Interviewer: The target is a transcription regulator AsnC/Lrp ligand binding domain-containing protein.

Target sequence: MPTAFVFITTEPAAMVEVLKEVKAVDGVEEAEMVHGVYDIVARVNVDTLDKLKHIISNQIRRINKVKSTQTLLAVPEE

Starting minibinder sequence: SLERLRKNVIKFLRKELPDQSEKSILIAASAVMTKVKMGLKMYLVIFNDDTVIQIKIKDGIIRLRIVLPGEEMPSFKEGGFTEFDIN

Structure prediction before any mutation:
């Protein structure tokens, strides 16, 4: 099952509450706060790019105080 | 060098993705550099607007291709990558 890393920025001072909600998203295996340009990184296991886009767009991005996401997905060889 | 590679990747991404924020460009470049170090061969970086960078690393060469929202995702076997030497 391919693994994606979803890097998340939040509104100021919202990291703890957003982290709790990100961990609750179905398909998110792990999530943790990070220091730097992103606030949270989530590890997501997905079968397809379409499922990944659904998790990002319809679940993670809809969490209150999530400002943006950027995702890294490892791709198996064709 | 990795420093030169990073600068060249950033320059390329700025030119090709003028609508992306500087922050998003720098983060994407850092993701490329991290995966070069980790030895991952093929991966995607997906931006907030669903712009995609396809990344292929083989034999010391990084290959990047941008896929705009709404475009069909090309196979990694197809040509059209911009190439960067790791060394």
């Amino acid at each position: 099952m391919p693994t994606a890393f979803v890097f998340i920025t939040t509104e100021p001072a919202a990291m703890v509450e957003v982290l709790k909600e990100v961990k609750a998203v179905d398909g998110v295996e792990e999530a943790e706060m990070v220091h730097g340009v992103y606030d949270i990184v989530a590890r997501v296991n997905v079968d397809t790019l379409d499922k990944l886009k659904h998790i990002i767009s319809n679940q993670i991005r809809r969490i209150n105080k999530v400002k943006s996401t950027q995702t890294l997905l490892a791709v198996p060889e064709e | 060098s990795l420093e030169r590679l990073r600068k060249n990747v950033i320059k390329f991404l700025r030119k090709e993705l003028p609508d992306q924020s500087e922050k998003s460009i720098l983060i994407a470049a850092s993701a490329v550099m991290t995966k070069v170090k980790m030895g991952l061969k093929m991966y995607l970086v997906i931006f907030n607007d669903d712009t995609v960078i396809q990344i292929k690393i083989k034999d010391g060469i990084i290959r990047l291709r941008i896929v705009l929202p709404g475009e069909e995702m090309p196979s990694f076997k197809e040509g059209g990558f911009t190439e960067f030497d790791i060394n």

Designer: Every structure and change in binding described here is computed rather than measured.

Interviewer: Can I order the binder with I46A without worrying about losing binding?

Designer: No, binding is predicted to drop. In the binder's first strand, I46 forms a backbone hydrogen bond with target T71 and rests against it. With alanine, the complex cannot be modelled reliably. Alanine could make the same backbone bond, so the loss probably reflects isoleucine's bulk or its preference for strands. The start remains the working design.

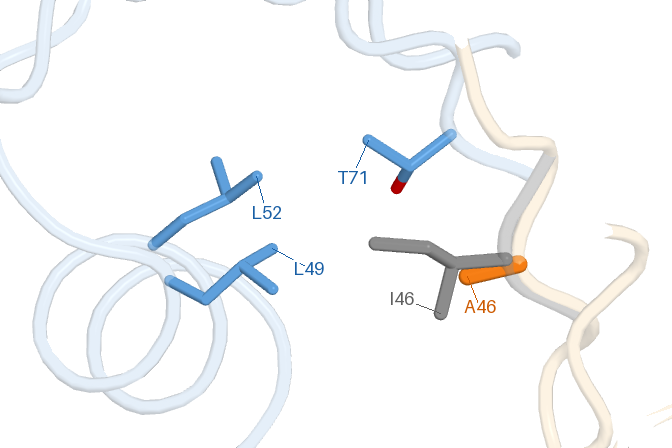
I46A near target L49, L52 and T71, with the old side chain gray, the new one orange and target residues blue. The close-ups each come from a single predicted structure, whose polar contacts are dashed; the discussion ignores those that don't recur across predictions.

Interviewer: Y43A+L44I: keep or toss, binding-wise?

Designer: Toss; predicted binding worsens. On that same strand, Y43 lies against target L72, while L44 pairs its backbone with target L73 and touches both L73 and V75. The variant has no dependable placement on the target, so I have no new contacts to compare and cannot divide the blame between the replacements.

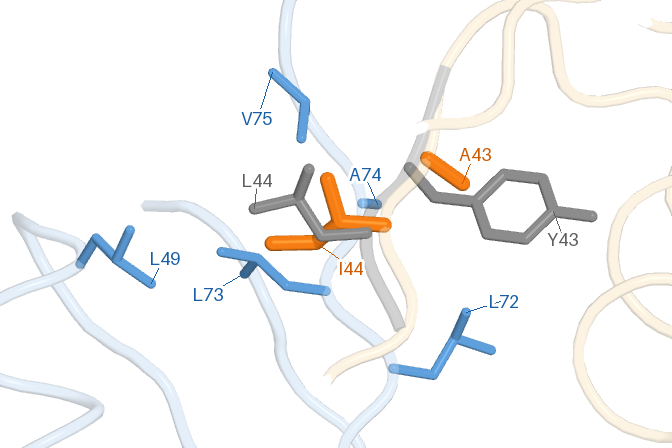
Y43A+L44I laid onto the working design's pose, near target L49, L72, L73, A74 and V75.

Interviewer: Is the interaction with the target likely to be reinforced by M42Q+L44I?

Designer: Yes, it is predicted to be reinforced, and this becomes the working design. Q42 keeps methionine's backbone bond to target V75 and its packing against V75 and E77. I44 retains leucine's contacts and also reaches target L49, as does binder M73. A polar glutamine may suit the acidic neighbor, and isoleucine may fit the hydrophobic patch better, but neither effect is isolated.

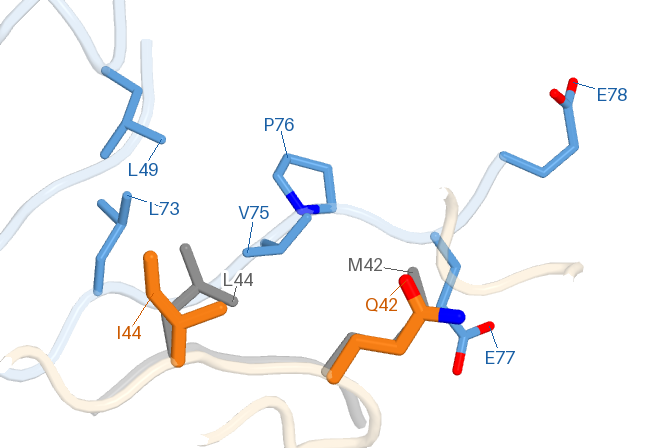
M42Q+L44I with target L49, L73, V75 and E77.

Interviewer: Can I add E22D+Q42R without losing binding?

Designer: Yes, predicted binding holds steady. Position 22, in the binder's second helix, makes no lasting target contact with either acid. R42 reproduces glutamine's contacts with target V75 and E77, and its positive charge brings no evident benefit beside that glutamate. The working design stays as it is.

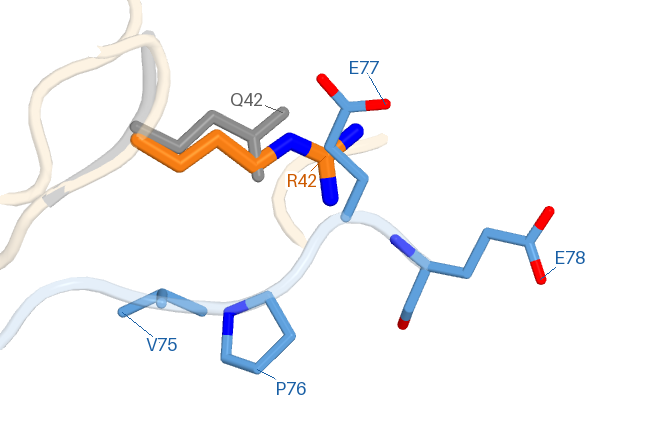
Q42R beside target V75, P76, E77 and E78.

Interviewer: Keep or toss F47M?

Designer: Either; computed binding is about the same. This first-strand residue hydrogen-bonds to target R61 through its backbone, which methionine does as well as phenylalanine. Elsewhere, binder A28 gains a backbone bond to target Q70, while binder K23 loses its hold on target V37, and these may offset each other. F47 stays in the working design.

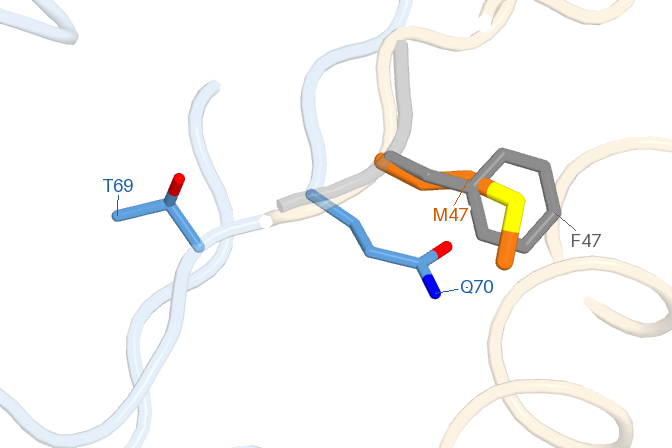
F47M beside target T69 and Q70.

Interviewer: Is Y43A alone likely to reinforce the interaction?

Designer: No, the prediction is that it undermines it. Tyrosine packs against target L72, whereas alanine only grazes the target strand from L72 to V75. Binder M73 also leaves target L49. New contacts, including a salt bridge from binder K77 to target E78, apparently fail to compensate in this setting, so the variant is set aside.

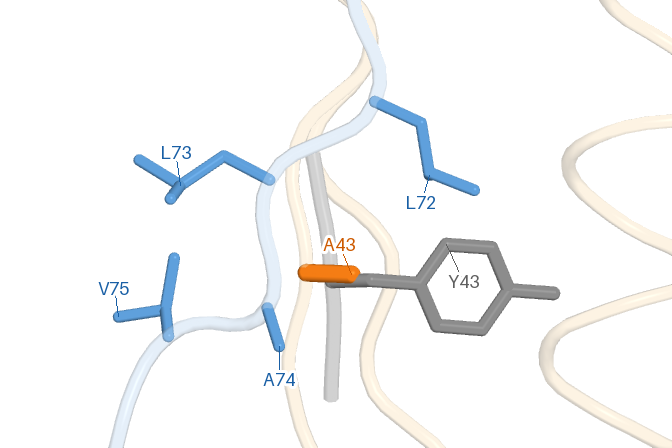
Y43A opposite target L72, L73, A74 and V75.

Interviewer: Could I order I44V+V45S without risking binding?

Designer: No, binding is expected to fall. The shorter V44 keeps the backbone bond to target L73 and still meets V75, but gives up packing against target L49 and L73. S45 trades valine's packing against target Q70 for a hydrogen bond. Reduced hydrophobic contact along the strand is a plausible cause, though either replacement could be responsible. Neither is kept.

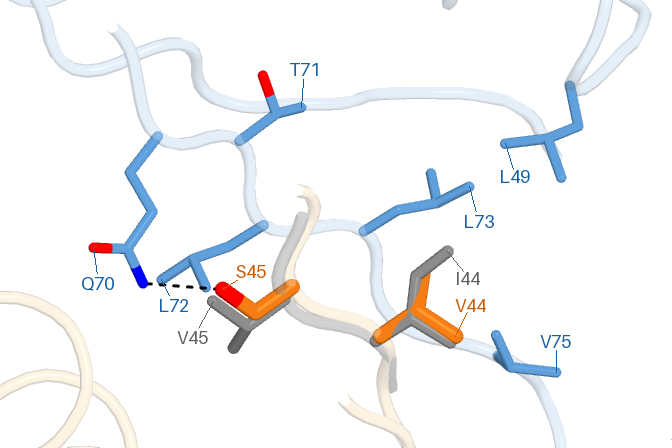
I44V+V45S with target L49, Q70, L73 and V75.

Interviewer: For binding, is K35A one to keep or toss?

Designer: Keep; predicted binding improves greatly, and it joins the working design. Position 35 in the second helix touches target L72 as either lysine or alanine. Removing a long, charged side chain beside that leucine may let the helix settle better. Consistent with that, binder S24 gains a hydrogen bond to target Q70, binder L26 meets target V37, and binder I27 meets target F7, although binder V45 and I46 lose some packing.

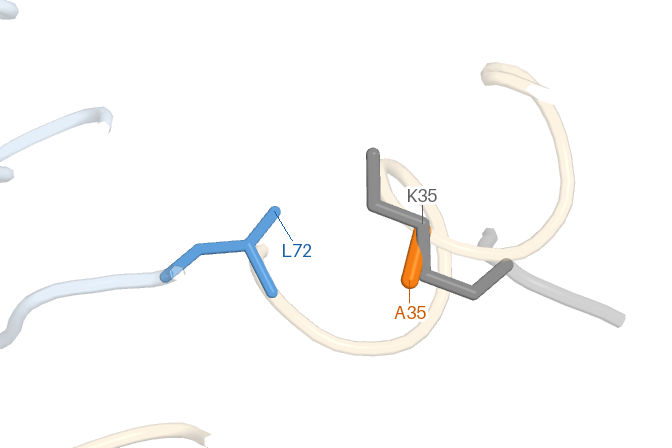
K35A beside target L72.

Interviewer: Would Q42V+K77L be likely to strengthen the interaction?

Designer: No, it is predicted to weaken sharply, so both are dropped. V42 keeps glutamine's contacts with target V75 and E77. In a binder loop, L77 loses lysine's faint contact with target E78, and neighboring F76 comes off target V75. That lost packing may matter, but this pair cannot show which replacement causes it.

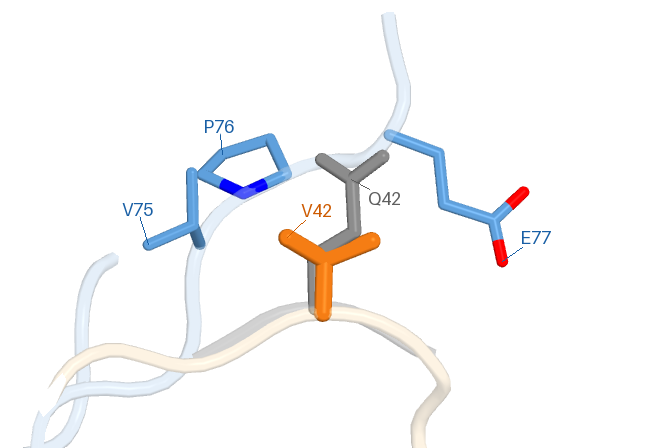
Q42V beside target V75, P76 and E77.

Interviewer: Can I order M38K+I44F and count on retaining binding?

Designer: No, modelled binding drops steeply. M38 in the second helix rests on target F5, a contact lysine does not sustain. F44 reaches target L49 as well as L73 and V75, but the helix contacts gained with K35A disappear. A charge facing an aromatic surface could be at fault, or the bulky new ring could shift the binder. The working design is unchanged.

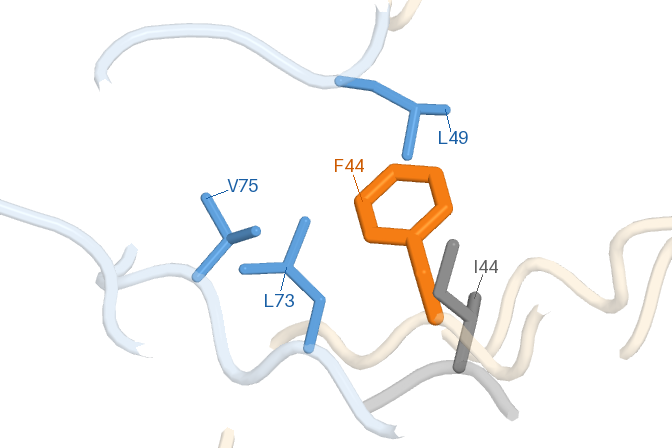
I44F among target L49, L73 and V75.

Interviewer: Q42I: keep or toss?

Designer: Toss; computed binding worsens. The direct contacts with target V75 and E77 persist, and binder K41 even gains a salt bridge to that glutamate. Yet binder F76 again leaves target V75. Isoleucine and valine both branch next to the backbone, which suggests that this shape at position 42 interferes with the loop's packing.

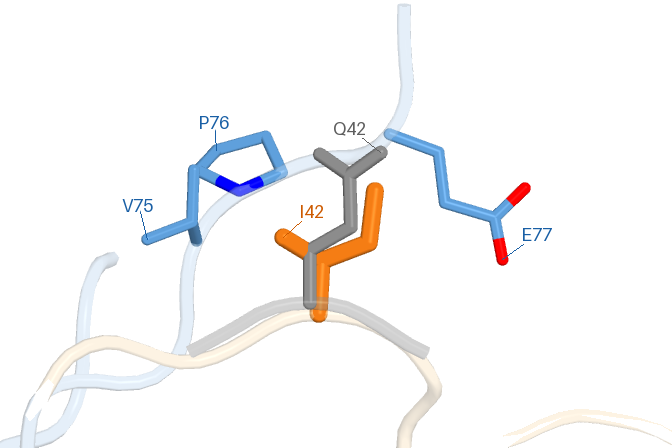
Q42I beside target V75, P76 and E77.

Interviewer: Is the interaction likely to gain from S30A+E78S?

Designer: No, it is predicted to stay much as it is. S30 in the second helix only brushes target V37 and Y38, and alanine just brushes Y38. Binder position 78, in a loop, has no persistent target contact before or after. Both seem peripheral, and neither replacement is carried forward.

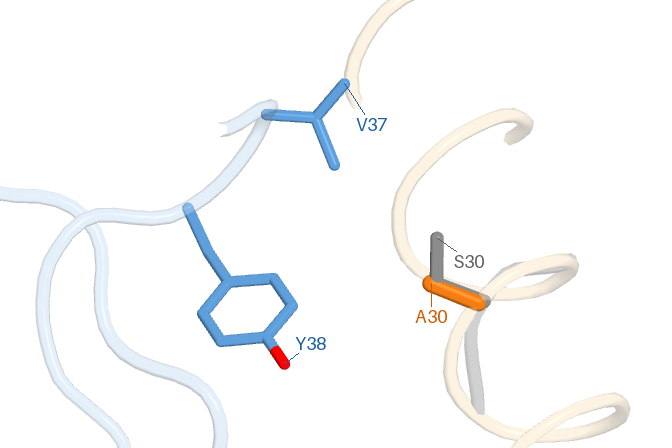
S30A near target V37 and Y38.

Interviewer: Is I44S+F47E safe to order, as far as binding goes?

Designer: No, a large loss of binding is predicted. In the working design, I44 lies against target L73 and V75, and F47 against target Q70. The variant yields no trustworthy bound structure. Swapping hydrophobic residues for a small polar one and a charged one could harm the interface or the binder's own fold. Both are rejected.

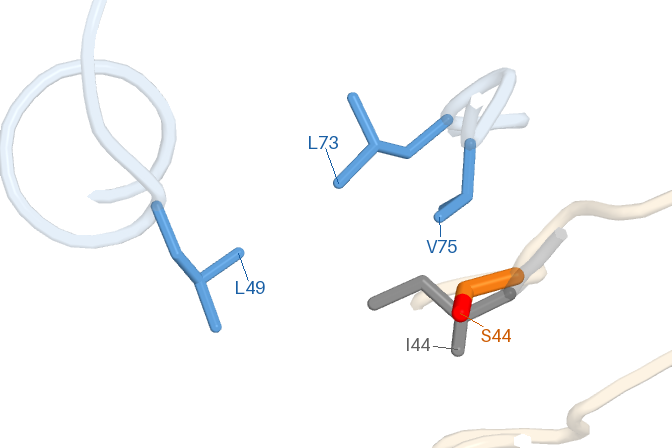
I44S near target L49, L73 and V75.

Interviewer: Do I keep or toss Y43A+F47M?

Designer: Keep; predicted binding improves, making this the working design. A43 only skims target L72, L73 and A74, where tyrosine packs, and M47 takes over phenylalanine's contact with target Q70. Binder L40 now meets target A74, and binder D50 forms a salt bridge with target R61, while binder N48 loses some hydrogen bonding.

Taken singly, before K35A, Y43A is unfavorable and F47M neutral. The benefit may therefore depend on their pairing or on A35; the contacts do not settle which.

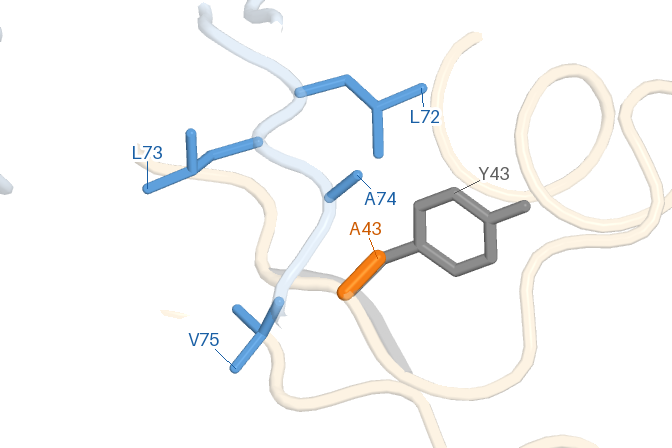
Y43A alongside target L72, L73, A74 and V75.

Interviewer: Is T34L likely to reinforce the interaction?

Designer: No, the modelled interaction is about as strong as before. T34 in the second helix touches target L72, and leucine extends that contact to target F5 and F7. Leucine suits such a hydrophobic surface, so the contacts leave the lack of benefit unexplained. T34 stays.

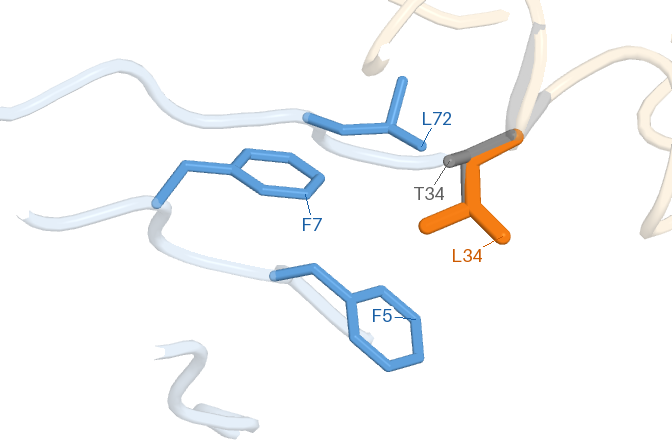
T34L facing target F5, F7 and L72.

Interviewer: Can I order A31Y+F76I without sacrificing binding?

Designer: No, binding is expected to fall a long way. A31 in the second helix sits against target F7. Tyrosine adds packing along target Q70 to L72 and hydrogen bonds to target Y38 and Q70, but binder S24 and L26 lose contacts. Meanwhile, I76 fails to hold target V75 as phenylalanine does. Crowding under the helix or loss of the loop contact could explain it. Neither replacement is kept.

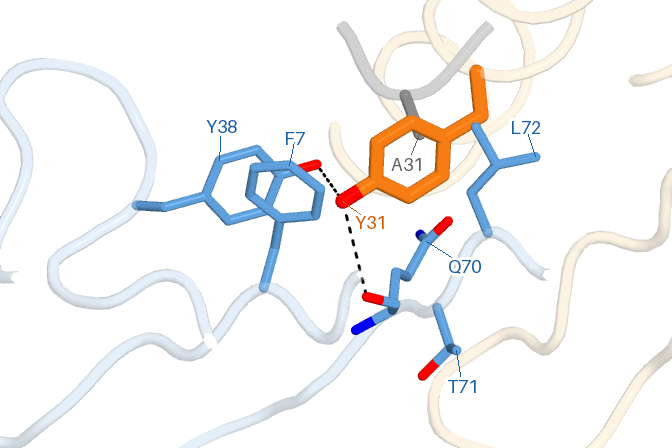
A31Y among target F7, Y38, Q70, T71 and L72.

Interviewer: A31N+Q42R: keep or toss, binding-wise?

Designer: Either; predicted binding is essentially unaffected, so the working design stands. N31 keeps the contact with target F7 and adds target L72, which binder A35 no longer touches. R42 again preserves the contacts with target V75 and E77. Position 31 apparently accepts a modestly larger, polar side chain.

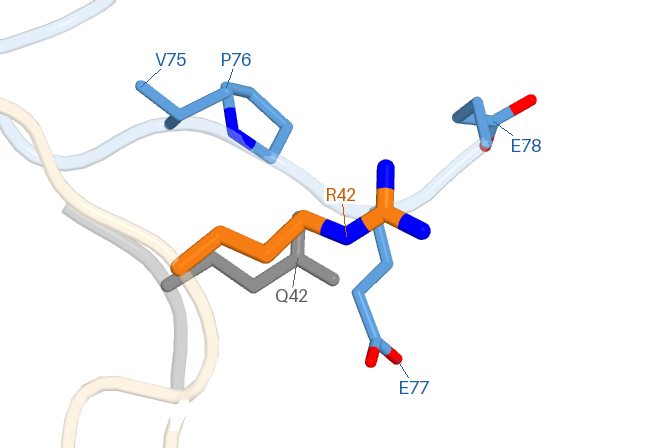
Q42R near target V75, P76, E77 and E78.

Interviewer: Is the interaction likely to be strengthened by A31K+Q42V?

Designer: No, it is predicted to be badly undermined, and both are discarded. K31 still meets target F7 and hydrogen-bonds to target Y38, but brings a charge among aromatic rings. V42 keeps its backbone bond yet loses target E77, and binder F76 once more leaves target V75. That fits the suspected branching problem at position 42, though lysine may contribute.

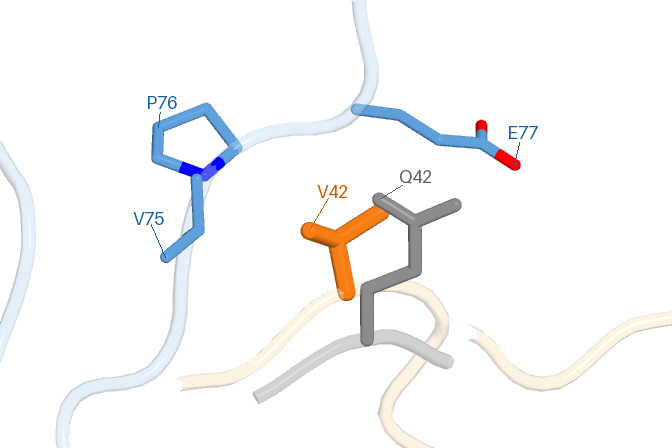
Q42V near target V75, P76 and E77.

Interviewer: Can I order I44L+V45L without worrying about binding?

Designer: Yes, binding is expected to hold steady. L44 keeps the backbone bond to target L73 and the contact with V75, but stops packing against L73. L45 rests against target Q70, T71 and L72, which valine hardly reaches. The gain and loss may cancel, and the working design is retained.

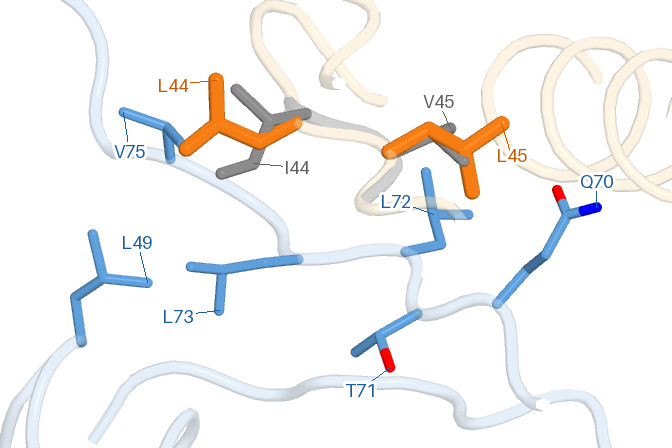
I44L+V45L with target L49, Q70, T71, L72, L73 and V75.

Interviewer: Which design comes out best overall?

Designer: The one carrying K35A+M42Q+Y43A+L44I+F47M. Its predicted binding is far better than the start's, and its interface is modelled with confidence.

Its sequence is: SLERLRKNVIKFLRKELPDQSEKSILIAASAVMTAVKMGLKQAIVIMNDDTVIQIKIKDGIIRLRIVLPGEEMPSFKEGGFTEFDIN

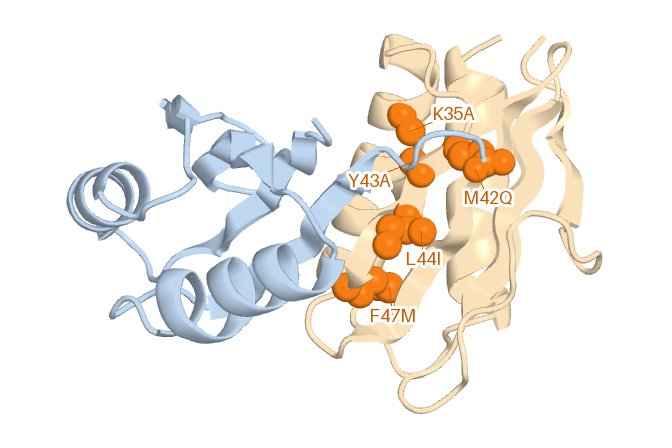
The whole final complex, with the target pale blue, the binder pale orange and side chains that differ from the start as orange spheres.

Interviewer: What does this target want from a binder?

Designer: The predictions favor a strand whose positions 42, 44, 46 and 48 pair, backbone to backbone, with target V75, L73, T71 and T69. They prefer glutamine or arginine at 42, isoleucine or leucine at 44, and isoleucine over alanine at 46. Alanine at 43 is favored only in the company of M47 and A35.

Alongside the strand, they favor a helix covering target F5, F7, V37, Y38 and L72. In the best design it offers hydrophobic I27 and M38, a small residue at 31 and, most clearly beneficial, alanine in place of lysine at 35. Binder F76 against target V75 and binder D50 paired with target R61 round out the interface.

They argue against valine or isoleucine at 42 and against losing the F76 contact. Lysine at 31 or 38, tyrosine at 31, serine at 45, glutamate at 47, and smaller or aromatic residues at 44 also look risky, although that evidence comes only from paired replacements.